The starting design is a 79-residue minibinder that lays two helices against a Knr4/Smi1-like domain-containing protein from Prevotella.

Target sequence: MINYQITNSAPPITEADILDLEHKIGFCLPADIRNFYLKHNGGKVEEGDRSVYLDDSENEYTLKYIAPIKHSVSSSQYTVEKLWHTFTVEKCLIQKKHIPFAIDGGGFPYCYDAETGHILFANLEHYDNKEDMMELVAKSLTDFINGMKTEEEAFE

Starting design: PKPYEEASPEERKLMDIAVRIANRMKHNSELLSRAAEAVIDAVLRGDLKKARFNADRMRKLIEKLEESLRHLNKALDKL

Modelled complex:
């Protein structure tokens, strides 16, 4: 069960809105990310929120926002559709199976791998070597979201 | 070199990449500053375990910043 409270969420979406996204990206969303968005349409991290993920090696990954589907809530947040189109079609930086659903504190995307369900961080510093770009963060969306800590919980 | 608004599309792609790397370095520098504050506080409270834990966080952030700087210079060298 995903248990993450997100502020500044976009308006709720429907199955029809998910189908529109699926038509744009060309494949069906796996059930876990589909169900996540039906319950939680994105959101921006506020001060004091759970925004830090530490992997098994204690590598730090920060979260700035989870991208909404359909509804842009501000000029500082992009939709999943826009991120996918930008990073796959326009910039050719990630594969089409990678769904950029979140942005880290430094502006780089977290991607859901539609083939494995793994959560990857796209380190866009490796723009000229795509094979070095993807870092495994978590083995499931549930682990990623439920593993988020406040900075105090993570480091104090 | 030309300002962004006068640059070719290829030059703008590299400029965008360099700006993104610099923005990531800005973010990690802010985290590094907060980790240093935590070390200072922990030392003054006598909590050396917490101080060492945050010093290790600083080490990892410094490594990230060093790698980012190498990538930034690589992009700048192409401009």
């Amino acid at each position: 069960m995903i248990n993450y409270q997100i502020t500044n969420s976009a308006p709720p979406i429907t199955e029809a809105d998910i189908l529109d996204l699926e038509h744009k990206i060309g494949f069906c969303l796996p059930a876990d990310i589909r169900n996540f968005y039906l319950k939680h349409n994105g959101g921006k991290v506020e001060e004091g929120d759970r925004s830090v993920y530490l992997d098994d090696s204690e590598n730090e990954y920060t979260l700035k926002y989870i991208a909404p589907i359909k509804h842009s809530v501000s000029s500082s947040q992009y939709t999943v559709e826009k991120l996918w189109h930008t990073f796959t079609v326009e910039k050719c930086l990630i594969q089409k199976k990678h769904i950029p659903f979140a942005i880290d504190g430094g502006g780089f995307p977290y991607c859901y791998d539609a083939e494995t369900g793994h959560i990857l961080f796209a380190n866009l510093e490796h723009y000229d070597n795509k094979e070095d770009m993807m870092e495994l963060v978590a083995k499931s969306l549930t682990d990623f979201i439920n593993g988020m800590k406040t900075e105090e919980e993570a480091f104090e | 070199p030309k300002p962004y608004e006068e640059a070719s599309p290829e030059e703008r792609k590299l400029m965008d990449i360099a700006v993104r790397i610099a923005n990531r370095m800005k973010h990690n520098s802010e985290l590094l500053s907060r980790a240093a504050e935590a070390v200072i506080d922990a030392v003054l409270r006598g909590d050396l375990k917490k101080a060492r834990f945050n010093a290790d966080r600083m080490r990892k952030l410094i490594e990230k910043l060093e790698e980012s700087l190498r990538h930034l210079n690589k992009a700048l060298d192409k401009l």

On the binder's first helix, Arg20 and Arg24 meet an aromatic patch formed by target Phe87, Phe108 and Phe121. The second helix presents lysines and an arginine to a largely acidic surface. Every structure and binding effect here is a computational judgment rather than a measurement.

Is p.Lys60Val with p.Lys64Asp an improvement or a regression over the start? A large predicted regression. Both second-helix lysines hydrogen-bond to target backbone, Lys60 at Ser57 and Glu58, Lys64 at Glu60. Neither replacement side chain can donate such bonds, and the design cannot be placed reliably. Either mutation could be responsible.

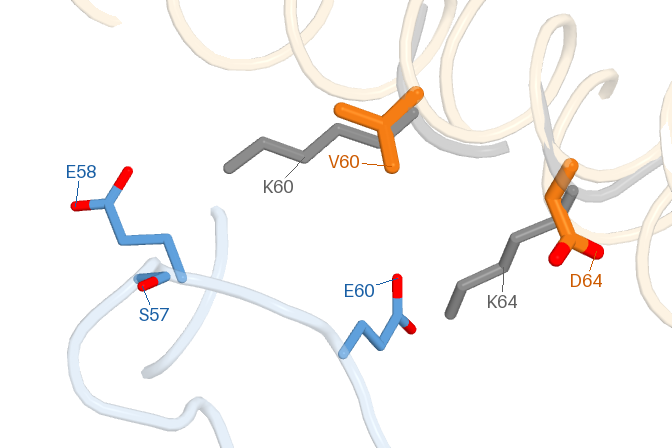
Mutations p.Lys60Val and p.Lys64Asp are overlaid on the earlier pose near target Ser57, Glu58 and Glu60, with old side chains gray, new ones orange and target residues blue. Only one of the repeated predictions is pictured each time, with dashes for its possible hydrogen bonds; the description keeps to bonds found in a majority of the models.

Would p.Arg57Gln hurt the binder's grip? Yes, predicted binding weakens sharply. Second-helix Arg57 forms salt bridges with target Glu60 and Glu151 and rests against Phe155. With neutral glutamine, no dependable pose emerges, suggesting that the charge helps anchor this helix.

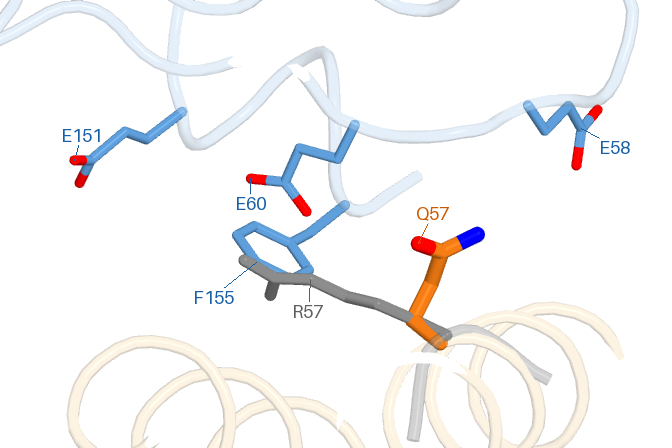
Mutation p.Arg57Gln is shown with target Glu60, Glu151 and Phe155.

Where does p.Leu14Met land relative to the current lead, still the starting design? On par, by prediction. Both hydrophobic side chains reach from the first helix to target Tyr127, so methionine seems to do leucine's job.

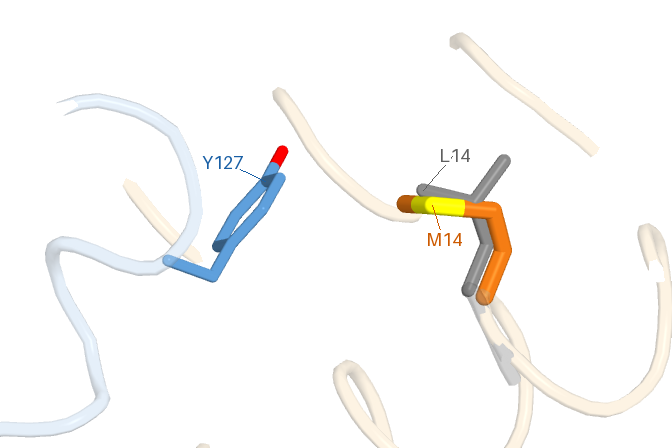
Mutation p.Leu14Met sits beside target Tyr127.

Does binding survive p.Phe53Tyr with p.Leu61Phe? Yes, it is predicted intact. On the second helix, position 53 trades packing against target Phe155 for a hydrogen bond to Glu58, while binder Phe61 settles against target Glu60. Salt bridges to target Glu125 and Glu151 are lost elsewhere, so gains and losses may cancel.

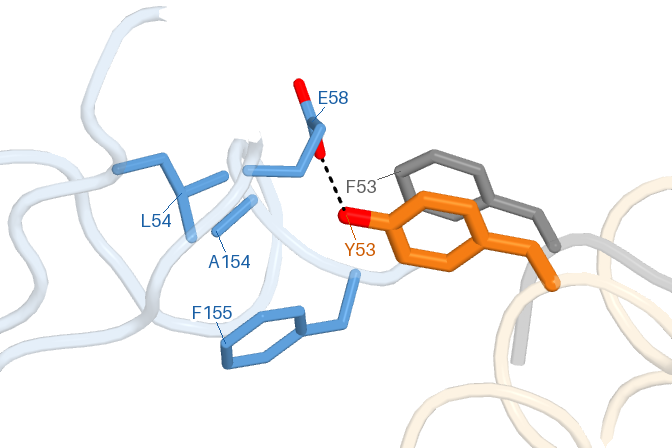
Mutation p.Phe53Tyr appears with target Glu58 and Phe155.

Is p.His71Arg an improvement or a regression? Neither; it is modelled on par. This second-helix position stays against target Glu125 and His126, and its hydrogen bond moves from the former to the latter, apparently an even exchange.

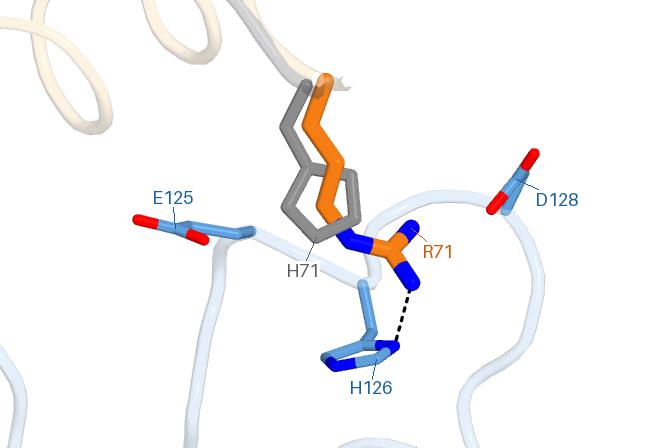
Mutation p.His71Arg lies near target Glu125 and His126.

Would p.Arg20Phe with p.Arg24Trp hurt the grip? No, predicted binding improves, and this design becomes the current lead. Binder Phe20 keeps target Phe87 and exchanges Phe108 for Lys91 and Leu124. Binder Trp24 gives up arginine's salt bridges to target Asp104 and Glu125, but hydrogen-bonds to Asp104 and spreads across Gly106, Phe108, Phe121, Asn123 and Glu125. Rings plausibly suit this partly hydrophobic patch, though neither mutation can be credited alone.

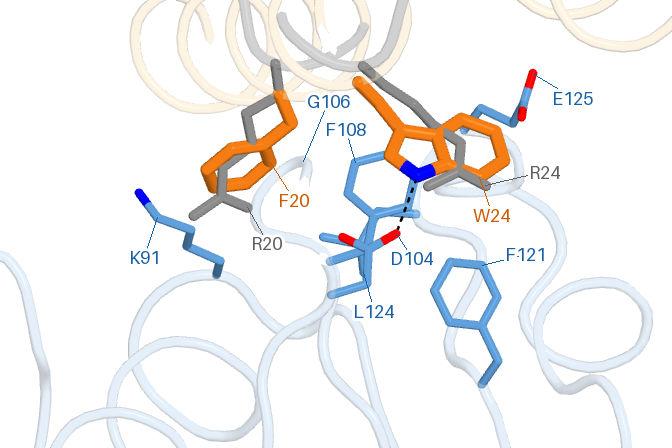
Mutations p.Arg20Phe and p.Arg24Trp are shown with target Lys91, Asp104, Phe108, Phe121 and Leu124.

Where does p.Lys50Val land relative to this new lead? Level in predicted binding. Valine, like lysine, leans from the second helix onto target Glu156, so a positive charge seems unnecessary here.

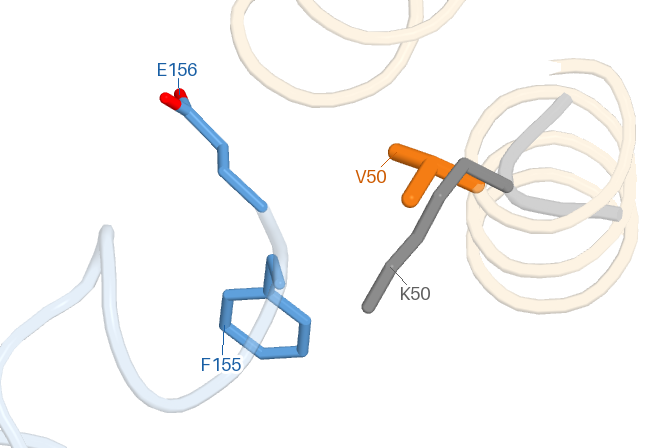
Mutation p.Lys50Val sits near target Phe155 and Glu156.

Does binding survive p.Lys64Gln intact? No, it is predicted to weaken greatly. The hydrogen bond to target Glu60's backbone disappears, and glutamine instead contacts Gly105 and the target's own Lys64. Lysine's reach and charge probably matter, since another polar side chain does not suffice.

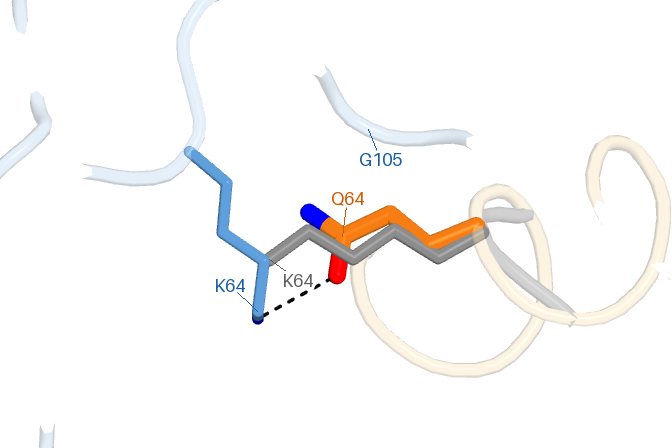
Mutation p.Lys64Gln appears with target Lys64 and Gly105, the old binder overlaid on the new pose.

Is p.Trp24Tyr with p.Leu31His an improvement or a regression? A large computed regression. Binder Tyr24 retains target Phe108, Phe121 and Glu125 but loses Asp104, Gly106 and Asn123. Further along the first helix, Leu31 rests on target Thr62, which histidine only grazes. Poorer packing at either position could contribute.

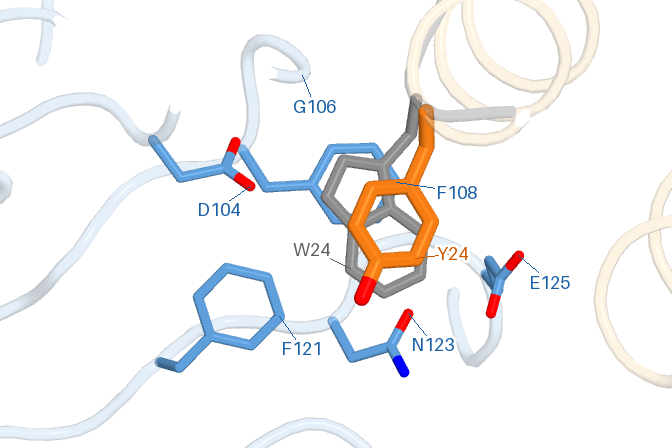
Mutation p.Trp24Tyr is shown with target Asp104, Phe108 and Phe121.

Would p.Ile17His hurt the grip? Yes, weaker binding is expected. First-helix Ile17 touches target Leu93 and Tyr127. Histidine keeps Tyr127 but leaves Leu93 for Asp128 and a hydrogen bond to Glu125's backbone, while neighboring binder residues lose contacts. The new polar bond apparently cannot repay the lost hydrophobic fit.

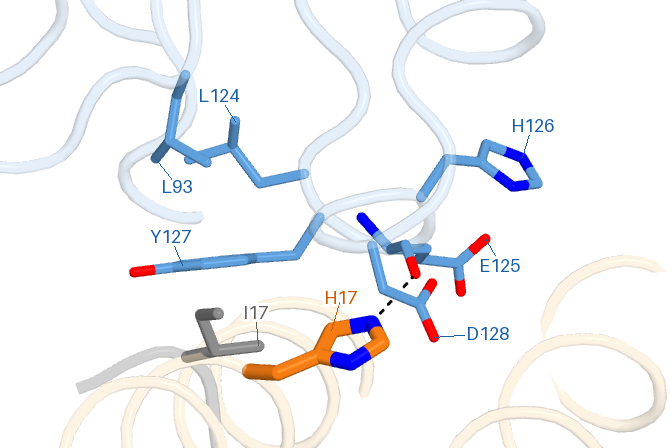
Mutation p.Ile17His lies among target Leu93, Glu125, Tyr127 and Asp128.

Where does p.Asn23His with p.Lys78Phe land? On par with the current lead, by prediction. First-helix position 23 only brushes target Gly106 either way. At the second helix's end, Phe78 surrenders lysine's salt bridge to target Asp128 and finds no lasting partner, suggesting that this bridge is dispensable.

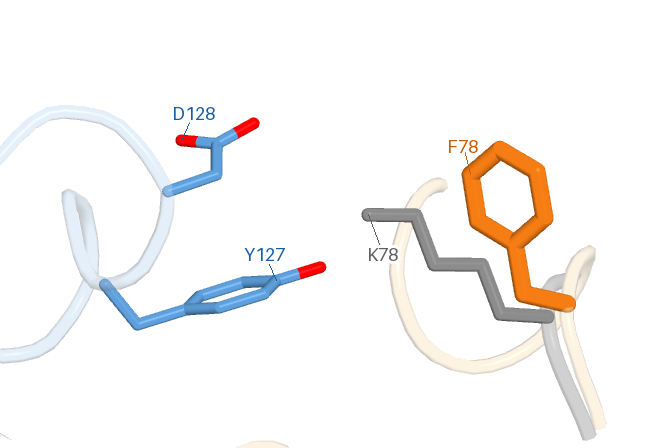
Mutation p.Lys78Phe appears with target Tyr127 and Asp128.

Does binding survive p.Arg57Asp with p.Lys64Tyr? No, predicted binding falls steeply and the pose changes. Binder position 57 loses target Glu60 and Phe155, while Tyr64 abandons the Glu60 backbone for target Lys64 and Gly105. Acidic neighbors may repel aspartate, but both positions have already proved sensitive individually.

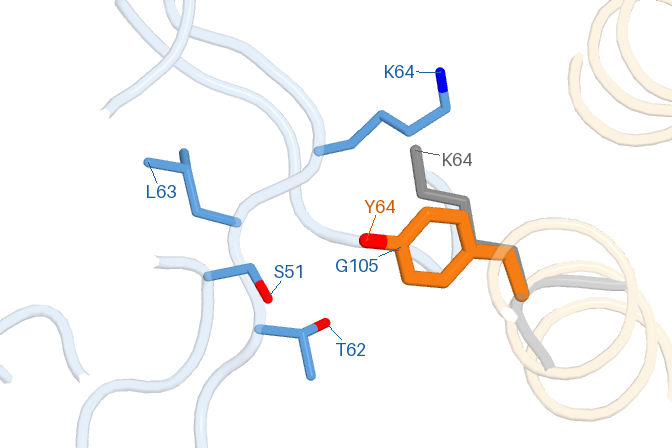
Mutation p.Lys64Tyr is shown near target Lys64 and Gly105, the old binder overlaid on the new pose.

Is p.Arg45Lys with p.Lys50Leu an improvement or a regression? Neither; modelled binding holds. Binder position 45 loses only a glancing touch with target Glu156, and binder Leu50 keeps lysine's packing against that glutamate, as valine does.

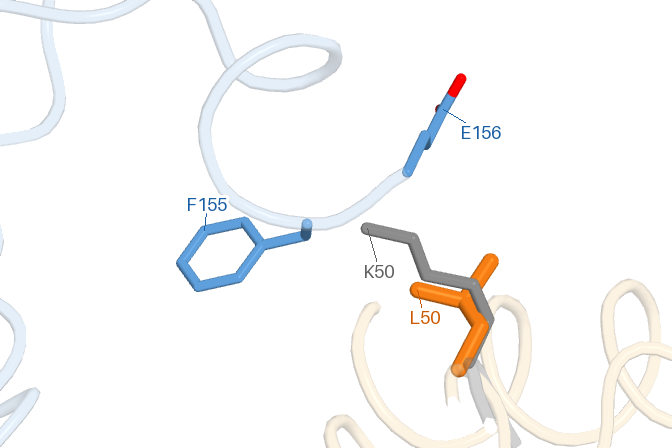
Mutation p.Lys50Leu sits beside target Phe155 and Glu156.

Would p.Ile17Lys with p.Lys60Val hurt the grip? Yes, severely in the prediction. Binder Lys17 gains a salt bridge to target Asp128 but loses Leu93, and binder Val60 forfeits the backbone bonds to target Ser57 and Glu58. Both losses echo earlier designs, and their shares cannot be separated.

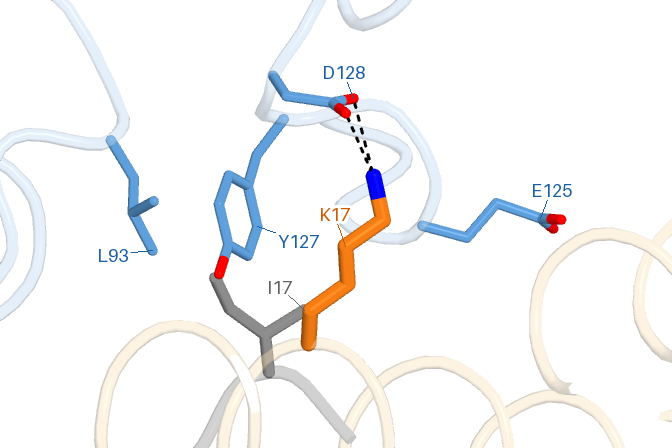
Mutation p.Ile17Lys appears with target Leu93, Tyr127 and Asp128.

Where does p.Phe53Lys land relative to the current lead? Above it in predicted binding, so Lys53 is carried forward with Phe20 and Trp24. Phenylalanine lies against target Glu58 and Phe155; lysine lies along Phe155 and Glu156, and binder Arg57 regains its salt bridge to target Glu151. A flexible, positive side chain plausibly suits these acidic surroundings while still covering the target's ring.

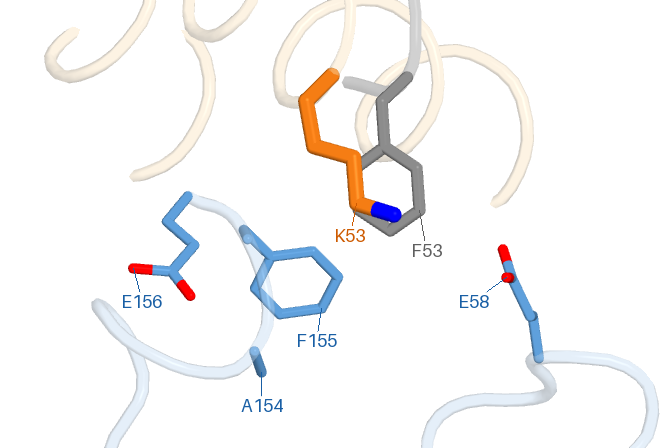
Mutation p.Phe53Lys is shown with target Glu58, Phe155 and Glu156.

Does binding survive p.Lys13Ile with p.Trp24Arg? Yes, it is computed to hold steady, and the lead stays. Binder position 13 remains at the interface's fringe. Binder Arg24 loses target Asp104 and Gly106 but keeps Phe108 and Phe121, hydrogen-bonds to Asn123 and pairs with Glu125. This hints that Phe20 supplies much of the earlier gain, though no design isolates it.

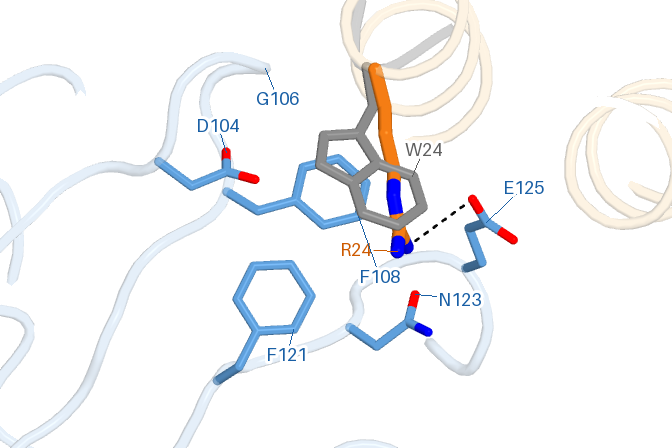
Mutation p.Trp24Arg lies among target Phe108, Phe121, Asn123 and Glu125.

Is p.His27Gln with p.Lys53Glu an improvement or a regression? A large predicted regression. First-helix Gln27 loses histidine's hydrogen bond to target Thr62 and its contact with Gly106. Binder Glu53 lets go of target Phe155 and Glu156, and binder Arg57 loses target Glu151. Charge repulsion is plausible, but either mutation may contribute.

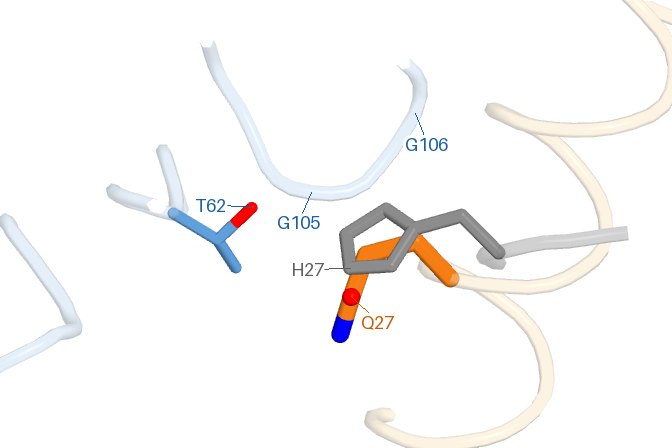
Mutation p.His27Gln appears with target Thr62, Gly105 and Gly106.

The best design overall carries p.Arg20Phe, p.Arg24Trp and p.Phe53Lys. It ranks far above the start in predicted binding, with a confidently modelled interface.

Final design: PKPYEEASPEERKLMDIAVFIANWMKHNSELLSRAAEAVIDAVLRGDLKKARKNADRMRKLIEKLEESLRHLNKALDKL

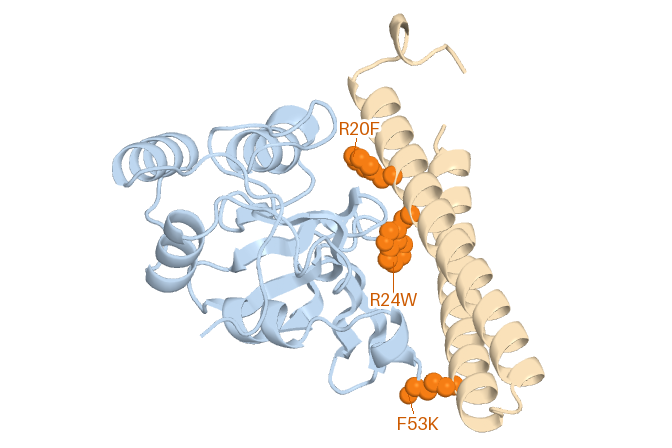
The final complex shows the target in pale blue and the binder in pale orange, with side chains that differ from the start as orange spheres.

What, then, does this target want? On the binder's second helix, the predictions favor long, positive side chains: Arg57 between target Glu60 and Glu151, Lys64 reaching the Glu60 backbone, and Lys53 along target Phe155 and Glu156. Binder Lys60 seems worth keeping too, although it is only ever changed alongside another residue.

On the first helix, they favor hydrophobic Ile17 against target Leu93 and Tyr127, Phe20 against target Phe87 and Leu124, and tryptophan or arginine at position 24 across target Phe108 and Phe121. Paired mutations also argue for keeping binder His27 and Leu31 near target Thr62.

Binder positions 14, 50, 71 and 78 tolerate the substitutions tried. The predictions disfavor polar residues at 17, loss of the positive charge at 57 or 64, and designs that turn new acidic side chains toward this already acidic surface.